The most distinctive feature of this site is a tryptophan set in a strand of the target, the DUF4031 domain-containing protein from Actinomycetes.

Target sequence: MTVYVDNARIPARVGRHATTWSHLFADTQDELHAFAARLGLRRSWFQDPVKIGKPFKARPGSRAAENWHYDVTESKRAQAVRLGAVEVSWRDAVAIINARYQAGQGAESEMEKQA

The binder is a nanobody, and it begins as this baseline.

Starting sequence: DVQLVESGGGLVQAGGSLRVSCAASGRTDSLLRMGWFRQAPGKEREFVAAIELDDGSTYYADSVKGRFTISRDSAKNTVYLQMNSLKPEDTAVYYCAAAVWYSSFGPGNEGLYGYWGQGTQVTVSS

Structure prediction before any mutation:
């Protein structure tokens, strides 16, 4: 089981103070949700692109649909690392998600060719 | 990796029009949104416009709504910014940027954009 946290540190204003947010994701959604519960995150904070209409509702099976994650503050990011999340750069995070997406497309094609 | 190259900047008289372009090359299949930011001398960089590459949804800063239009050429990974009714206050370096992460933060948040071009100068004379 591998859970990742990136270093995006996206500034977003809450009230009059800026905070930064990074992405928590995993190899599977089940692993992510189990880890997020240990971190004290609520399930309702899960960002599921196929269910959320902001910024848009991603089509199932699309590249955008693979971007499911939790947003974490610096404090929760640090706690995630202490609990065993693997720190990755935003570049590596994109590469991991890209590879997962492309492997799913390739596996479907190979099964059809062998049928 | 992804490279973004802007073109089409120049000098134009107030009230005129100009179109700038941004071509994305490399591993463009990871891109979710492309957009434009601008920076005038001595000012902070500001959001101008963005387009979602999945569904074509567009976003505009209030200062440019009704005057600027963002569009894309889906065959070539190119976005365009058509700038009409230009004003001297539109003078700036215009940067192309591309976002790689799905996020509910607003489209004007620079932190969402992982790739940036080098910029193209737009100058509007009075």

The tryptophan is Trp21. Near it in the interface, strands supply Ile10, Pro11, Ala12, His23 and Phe25. Loops add Pro49, Ile52, Lys54, Pro55 and Phe56, and helices add Arg63, Trp90, Arg91, Val94, Asn98 and Gln102. The binder's CDR3 covers much of this: its Phe105 packs on Trp21, Trp101 on His23 and Phe25, and Tyr102 on the loops. Residues are numbered sequentially along each chain.

All structures and binding effects here are computed estimates, and only experiments could confirm them. Each design is compared with the baseline, which changes only when a design is predicted to bind better.

Design 1: F105I + Y115W

Does the F105I + Y115W variant outperform the baseline at binding?

Result: No, it is predicted to underperform by a wide margin. Both positions are in CDR3. In the baseline, Phe105 packs on the target's Ile10, Ala12 and Trp21, and Tyr115 packs on Trp90. The variant yields no complex reliable enough to read new contacts from. Isoleucine lacks the aromatic ring that phenylalanine offers Trp21, which may contribute, but the pair cannot be separated.

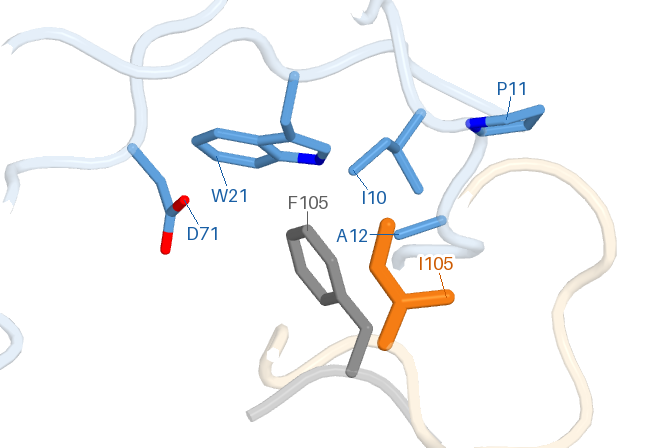
F105I laid onto the earlier design's pose, with the old side chain gray, the new one orange and target residues Ile10, Pro11, Ala12, Trp21 and Asp71 blue. Dashes in these pictures mark polar contacts in a single prediction; some don't hold up in repeat predictions, and the text doesn't count them.

Design 2: Y59T + S103P

In the computational model, does Y59T + S103P tighten or loosen the complex with the target?

Result: It is predicted to loosen the complex. Tyr59 in CDR2 and Ser103 in CDR3 each make only slight contact with the target's Pro55. Thr59 loses that touch, while Pro103 packs on Lys54. Elsewhere, Asp54 and Asp55 stop packing on Phe56, and Tyr102 leaves Pro55. These losses probably outweigh the gain at Lys54, though either mutation could be behind them.

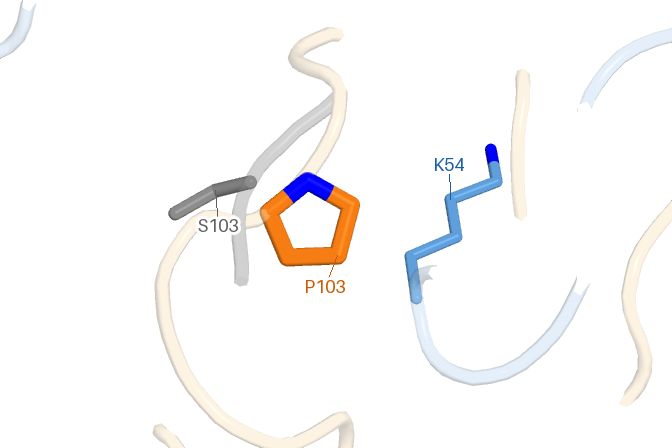
S103P beside target residue Lys54.

Design 3: W101F + S104V

True or false: the W101F + S104V variant binds the target less tightly than the baseline does.

Result: False; binding is predicted to be roughly equal, so neither mutation is carried forward. Trp101 in CDR3 hydrogen-bonds to the target's His23 and His69 and packs on a pocket that includes Phe25 and Ile97. Phe101 has no side-chain hydrogen bond to give, but packs on Ala8, Ile10, His23 and Trp90. Keeping a large aromatic side chain may be what holds binding level. Residue 104 touches the target only lightly in both designs.

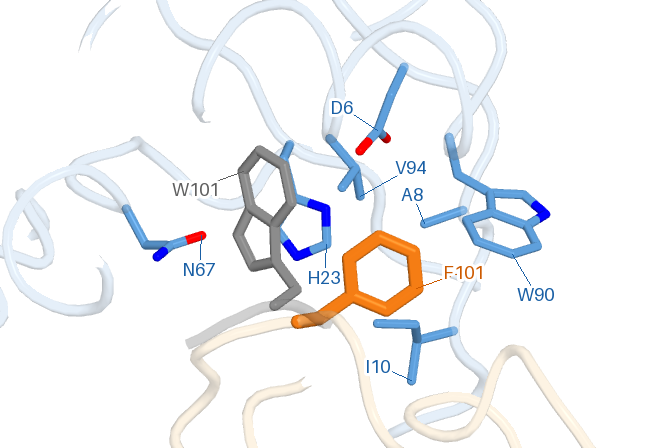
W101F among target residues Asp6, Ala8, Ile10, His23, Asn67, Trp90 and Val94.

Design 4: Y102F + N109F

Would the Y102F + N109F variant hurt the binder's grip on the target?

Result: Yes, it is predicted to weaken binding severely. Both residues are in CDR3. Tyr102 packs on Pro49, Lys54, Pro55, Phe56 and Asn67 of the target, and its side chain hydrogen-bonds to the backbone of Ile52, Lys54 and Phe56. Asn109 hydrogen-bonds to the backbone of Pro11. The model finds no dependable pose for the variant. Phenylalanine cannot make side-chain hydrogen bonds at either position, a likely reason for the drop.

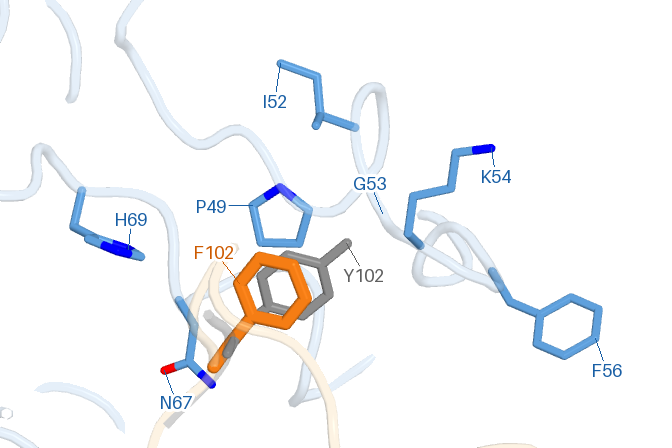
Y102F near target residues Pro49, Ile52, Gly53, Lys54, Phe56, Asn67 and His69.

Design 5: F105M + N109V

Does the F105M + N109V variant outperform the baseline at binding?

Result: No, it is predicted to underperform. Met105 still packs on the target's Trp21 but gives up Ile10 and Ala12. Val109 loses the hydrogen bond to the backbone of Pro11 and only grazes Ile10. Ser104 gains a hydrogen bond to Gln47, which evidently does not compensate. Valine's side chain is nonpolar and cannot replace asparagine's hydrogen bond, so both changes plausibly cost something.

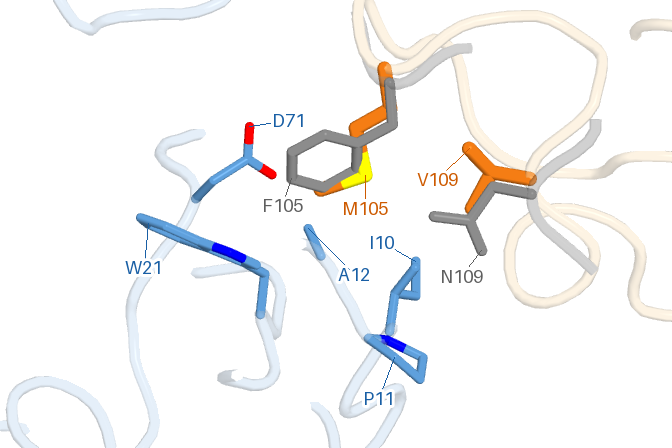
F105M and N109V near target residues Ile10, Pro11, Ala12, Trp21 and Asp71.

Design 6: R27L + V100Q

In the computational model, does R27L + V100Q tighten or loosen the complex with the target?

Result: It is predicted to tighten the complex, and both mutations enter the baseline. Arg27 in CDR1 only brushes the target's Asn98, and Leu27 has no steady contact at all. In CDR3, Gln100 packs on Trp90 and Val94, just as Val100 did. The contacts therefore do not explain the gain, nor show which mutation brings it.

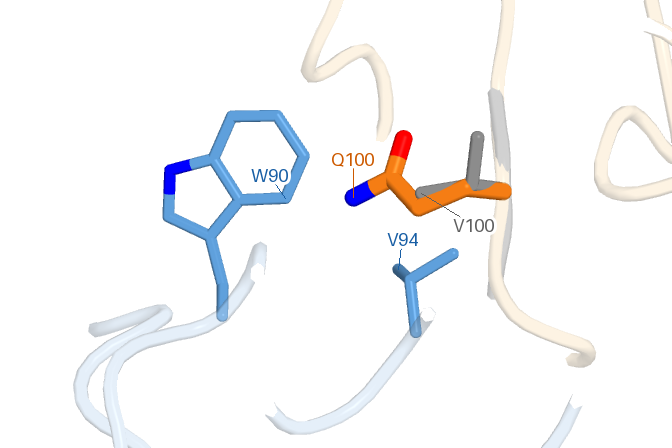
V100Q beside target residues Trp90 and Val94.

Design 7: R33P + L112F

True or false: the R33P + L112F variant binds the target less tightly than the baseline does.

Result: True, it is predicted to bind far less tightly. Arg33 in CDR1 lightly touches the target's Pro55, and Leu112 in CDR3 packs on Ile10. No trustworthy complex emerges for the variant, so its contacts cannot be compared. Proline restricts the backbone and phenylalanine is bulkier than leucine; either could disturb the fit.

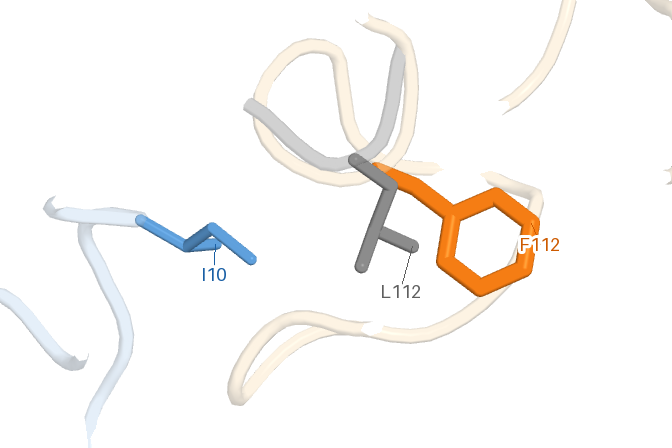
L112F laid onto the earlier design's pose, beside target residue Ile10.

Design 8: D29E + Y59D

Would the D29E + Y59D variant hurt the binder's grip on the target?

Result: Yes, it is predicted to weaken binding. In CDR1, Glu29 keeps the negative charge of Asp29 and the same light contacts with the target's Arg63, Asn98 and Gln102. In CDR2, Asp59 loses Tyr59's slight touch on Pro55. Leu32 also stops packing on Arg63, and Tyr102 loses its contacts with Asn67. Exchanging an aromatic residue for a charged one at 59 is the larger chemical change, but the pair leaves the cause open.

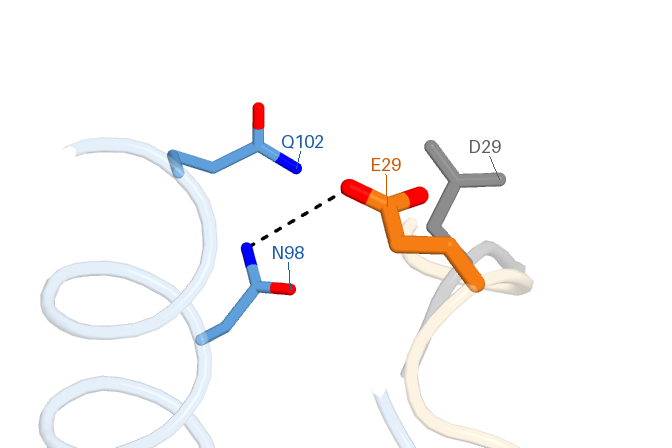
D29E near target residues Asn98 and Gln102.

Design 9: S30T + Y115W

Does the S30T + Y115W variant outperform the baseline at binding?

Result: No, it is predicted to underperform. Yet its contacts grow: Thr30 in CDR1 packs on the target's Val94 and Asn98, which Ser30 only skimmed, and Trp115 in CDR3 packs on Arg91 as well as Trp90. Asp29, Tyr102 and Phe105 each gain a contact too. Nothing in these contacts accounts for the weaker prediction.

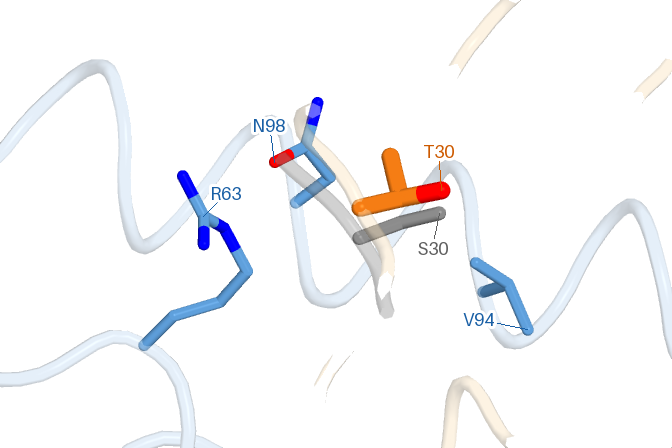
S30T near target residues Arg63, Val94 and Asn98.

Design 10: D29F + D55V

In the computational model, does D29F + D55V tighten or loosen the complex with the target?

Result: It is predicted to tighten the complex, and both mutations join the baseline. Where Asp29 made light contact, Phe29 packs on the target's Asn98, Tyr101 and Gln102. In CDR2, Val55 packs on Phe56 as Asp55 did, now without a charge. Some contacts are traded away, including Gln100's packing on Trp90. Nonpolar side chains probably suit these two spots better than aspartate, though their shares of the gain are unknown.

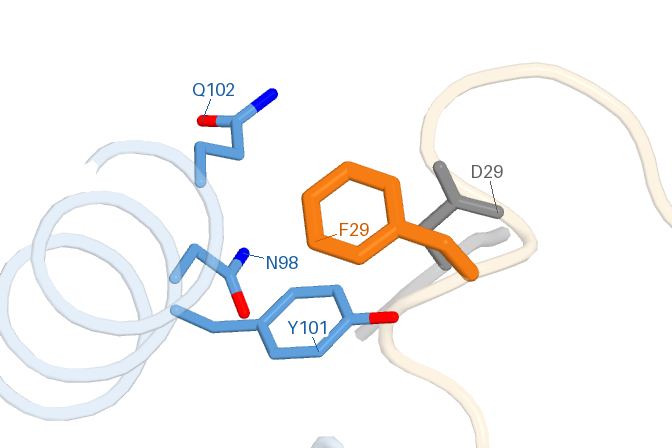
D29F among target residues Asn98, Tyr101 and Gln102.

Design 11: F29Y + Y102S

True or false: the F29Y + Y102S variant binds the target less tightly than the baseline does.

Result: True, it is predicted to bind far less tightly. Tyr29 still packs on the target's Tyr101 and Gln102, and adds a hydrogen bond to Gln102. Ser102, however, keeps only faint contact with Pro49, Asn67 and His69, where Tyr102 packed on six residues and hydrogen-bonded to the backbone of Lys54 and Phe56. Serine is probably too small to fill tyrosine's place.

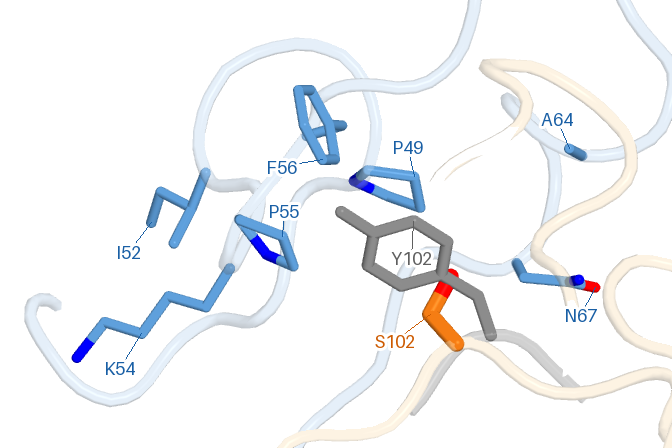
Y102S near target residues Pro49, Ile52, Lys54, Pro55, Phe56, Ala64 and Asn67.

Design 12: Y102H + L112A

Would the Y102H + L112A variant hurt the binder's grip on the target?

Result: Yes, it is predicted to weaken binding severely. His102 keeps packing on the target's Pro49 and a hydrogen bond to the backbone of Phe56, but loses the rest of Tyr102's network. Ala112 barely reaches Ile10, on which Leu112 packs. The whole pose shifts, and Glu52 no longer packs on Pro55. Both new side chains are smaller, which likely leaves contacts unfilled.

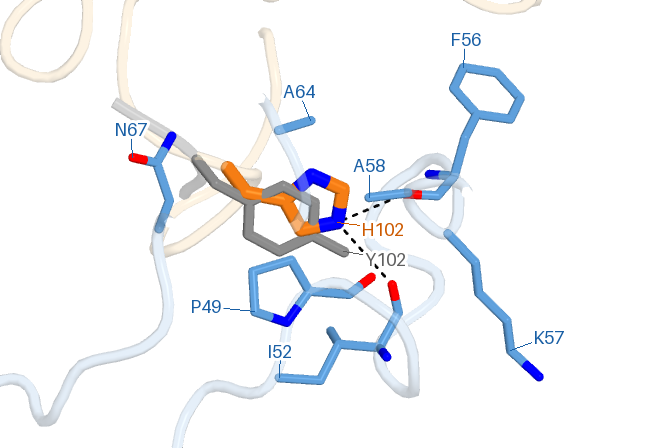
Y102H near target residues Pro49, Ile52, Phe56, Lys57, Ala58, Ala64 and Asn67.

Design 13: V55T + G111R

Does the V55T + G111R variant outperform the baseline at binding?

Result: No, it is predicted to underperform. Thr55 still packs on the target's Phe56. In CDR3, Arg111 packs on Ile10 and Pro11 and hydrogen-bonds to the backbone of Ala8, where Gly111 hardly met the target. Meanwhile, the binder's framework residue Asp1 loses its salt bridge with Arg91. That lost charge pairing may offset the new contacts.

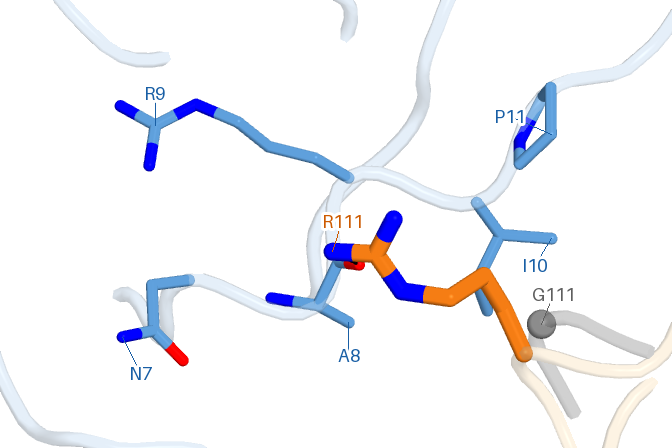
G111R near target residues Asn7, Ala8, Arg9, Ile10 and Pro11.

Design 14: L27T + W101R

In the computational model, does L27T + W101R tighten or loosen the complex with the target?

Result: It is predicted to loosen the complex greatly. Leu27 only skims the target's Asn98, whereas Trp101 hydrogen-bonds to His23 and His69 and packs on Phe25, Asn67, Ala93 and Ile97. The variant's pose is too uncertain to interpret. Arginine's positive charge is probably a poor substitute for an aromatic ring here.

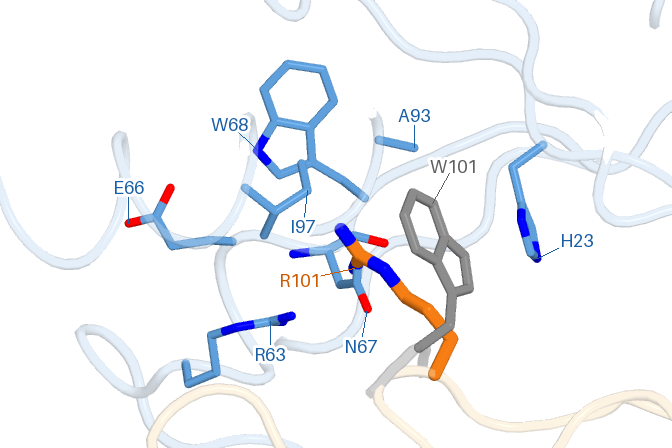
W101R laid onto the earlier design's pose, near target residues His23, Arg63, Glu66, Asn67, Trp68, Ala93 and Ile97.

Design 15: S104G + G111Q

True or false: the S104G + G111Q variant binds the target less tightly than the baseline does.

Result: True, it is predicted to bind far less tightly. Both positions are in CDR3. Gly104 keeps light contact with the target's Lys54 and Pro55 but not Gln47, and Gln111 gains packing on Ile10 and Pro11. Such modest changes do not explain so large a drop.

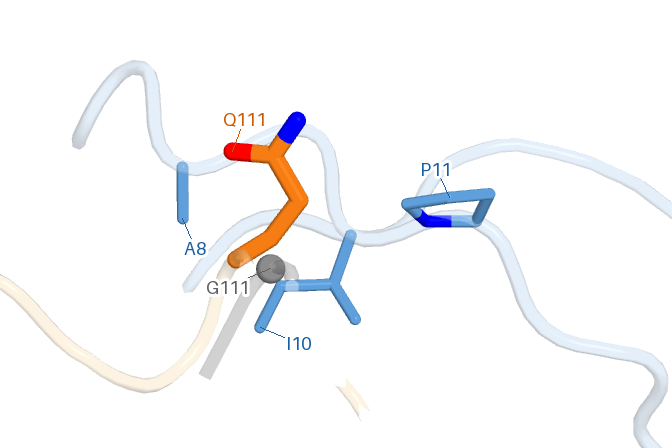
G111Q near target residues Ala8, Ile10 and Pro11.

Design 16: N109V + G111E

Would the N109V + G111E variant hurt the binder's grip on the target?

Result: Yes, it is predicted to weaken binding. Val109 loses Asn109's hydrogen bond to the backbone of the target's Pro11, keeping only slight contact there and with Ile10. Glu111 packs on those same two residues. Asp1 again loses its salt bridge with Arg91. The lost polar contacts likely outweigh the added packing.

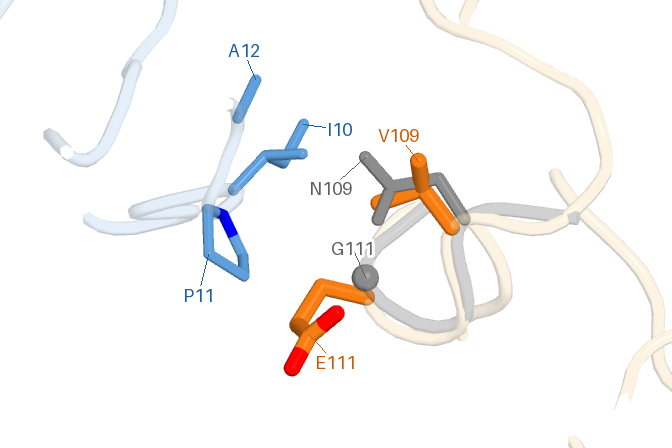
N109V and G111E near target residues Ile10, Pro11 and Ala12.

Design 17: W101N + Y102T

Does the W101N + Y102T variant outperform the baseline at binding?

Result: No, it is predicted to underperform by a wide margin. Trp101 and Tyr102 together contact the target from His23 and Phe25 to Pro49 and Phe56. With Asn101 and Thr102, the model gives no pose worth reading in detail. Two large aromatic side chains become small polar ones, a probable reason for the collapse.

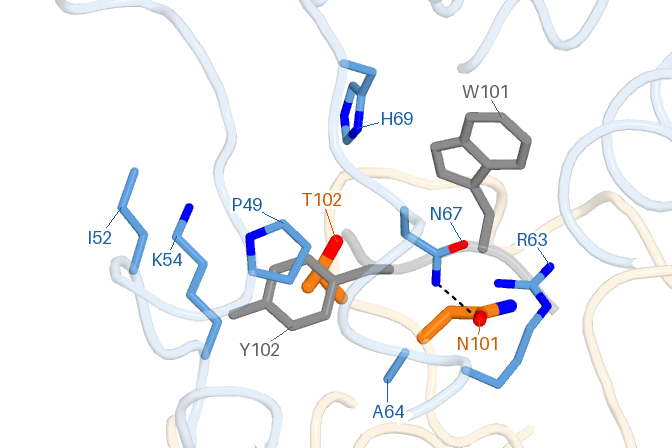
Y102T and W101N near target residues Pro49, Ile52, Lys54, Arg63, Ala64, Asn67 and His69.

Design 18: F105V + L112M

In the computational model, does F105V + L112M tighten or loosen the complex with the target?

Result: It is predicted to loosen the complex greatly. Val105 only grazes the target's Ile10, losing the packing Phe105 had on Ile10, Ala12 and Trp21. Met112 also merely touches Ile10, where Leu112 packed. Valine is smaller than phenylalanine and has no ring, which probably leaves Trp21 uncovered.

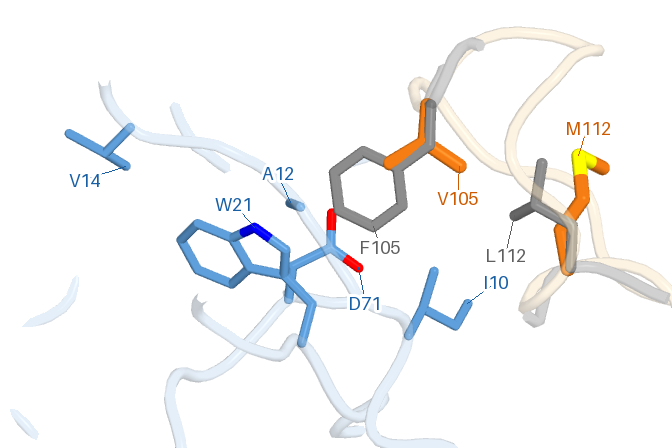
F105V and L112M near target residues Ile10, Ala12, Val14, Trp21 and Asp71.

What this target wants from a binder

The best design is the baseline set by D29F + D55V, which also carries R27L + V100Q. It is predicted to bind far better than the starting nanobody.

Final sequence: DVQLVESGGGLVQAGGSLRVSCAASGLTFSLLRMGWFRQAPGKEREFVAAIELDVGSTYYADSVKGRFTISRDSAKNTVYLQMNSLKPEDTAVYYCAAAQWYSSFGPGNEGLYGYWGQGTQVTVSS

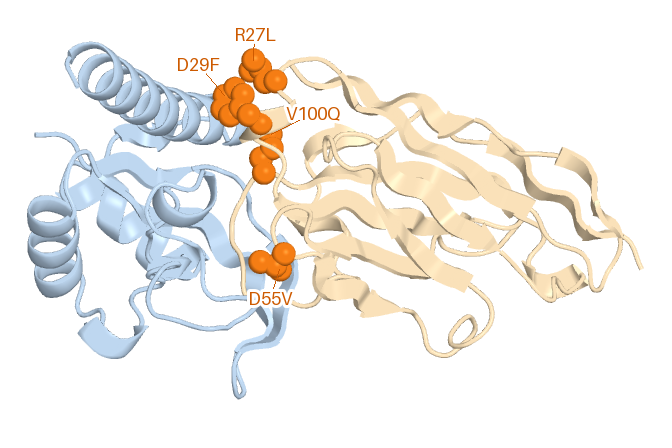
The whole final complex, with the target pale blue, the binder pale orange and the side chains that differ from the start as orange spheres.

The predictions favor a CDR3 built on large aromatic residues. At 102, they favor tyrosine, which both packs on the target's loops and hydrogen-bonds to their backbone; phenylalanine, serine, histidine and threonine all appear in designs predicted to be much weaker. At 105, they favor phenylalanine against Trp21, over isoleucine, methionine or valine. Position 101 wants an aromatic side chain: phenylalanine is predicted to hold level with tryptophan, while arginine and asparagine appear in designs predicted to bind far less tightly.

Asparagine at 109 is worth keeping for its hydrogen bond to Pro11's backbone, and leucine at 112 for its packing on Ile10. Glycine at 111 also looks best left alone, since arginine, glutamine and glutamate add contacts there without any predicted benefit. Asp1 is worth preserving for its opposite charge to Arg91.

Toward the helices and Phe56, phenylalanine at 29 and valine at 55 are favored over aspartate, as a pair. Leucine at 27 and glutamine at 100 are also favored together, for reasons the contacts leave unclear.

Every design here changes two residues, so the blame or credit for any single mutation stays tentative. The broader advice the predictions favor is to avoid shrinking the central aromatic side chains, and not to assume that a design with more contacts will also be predicted to bind more tightly.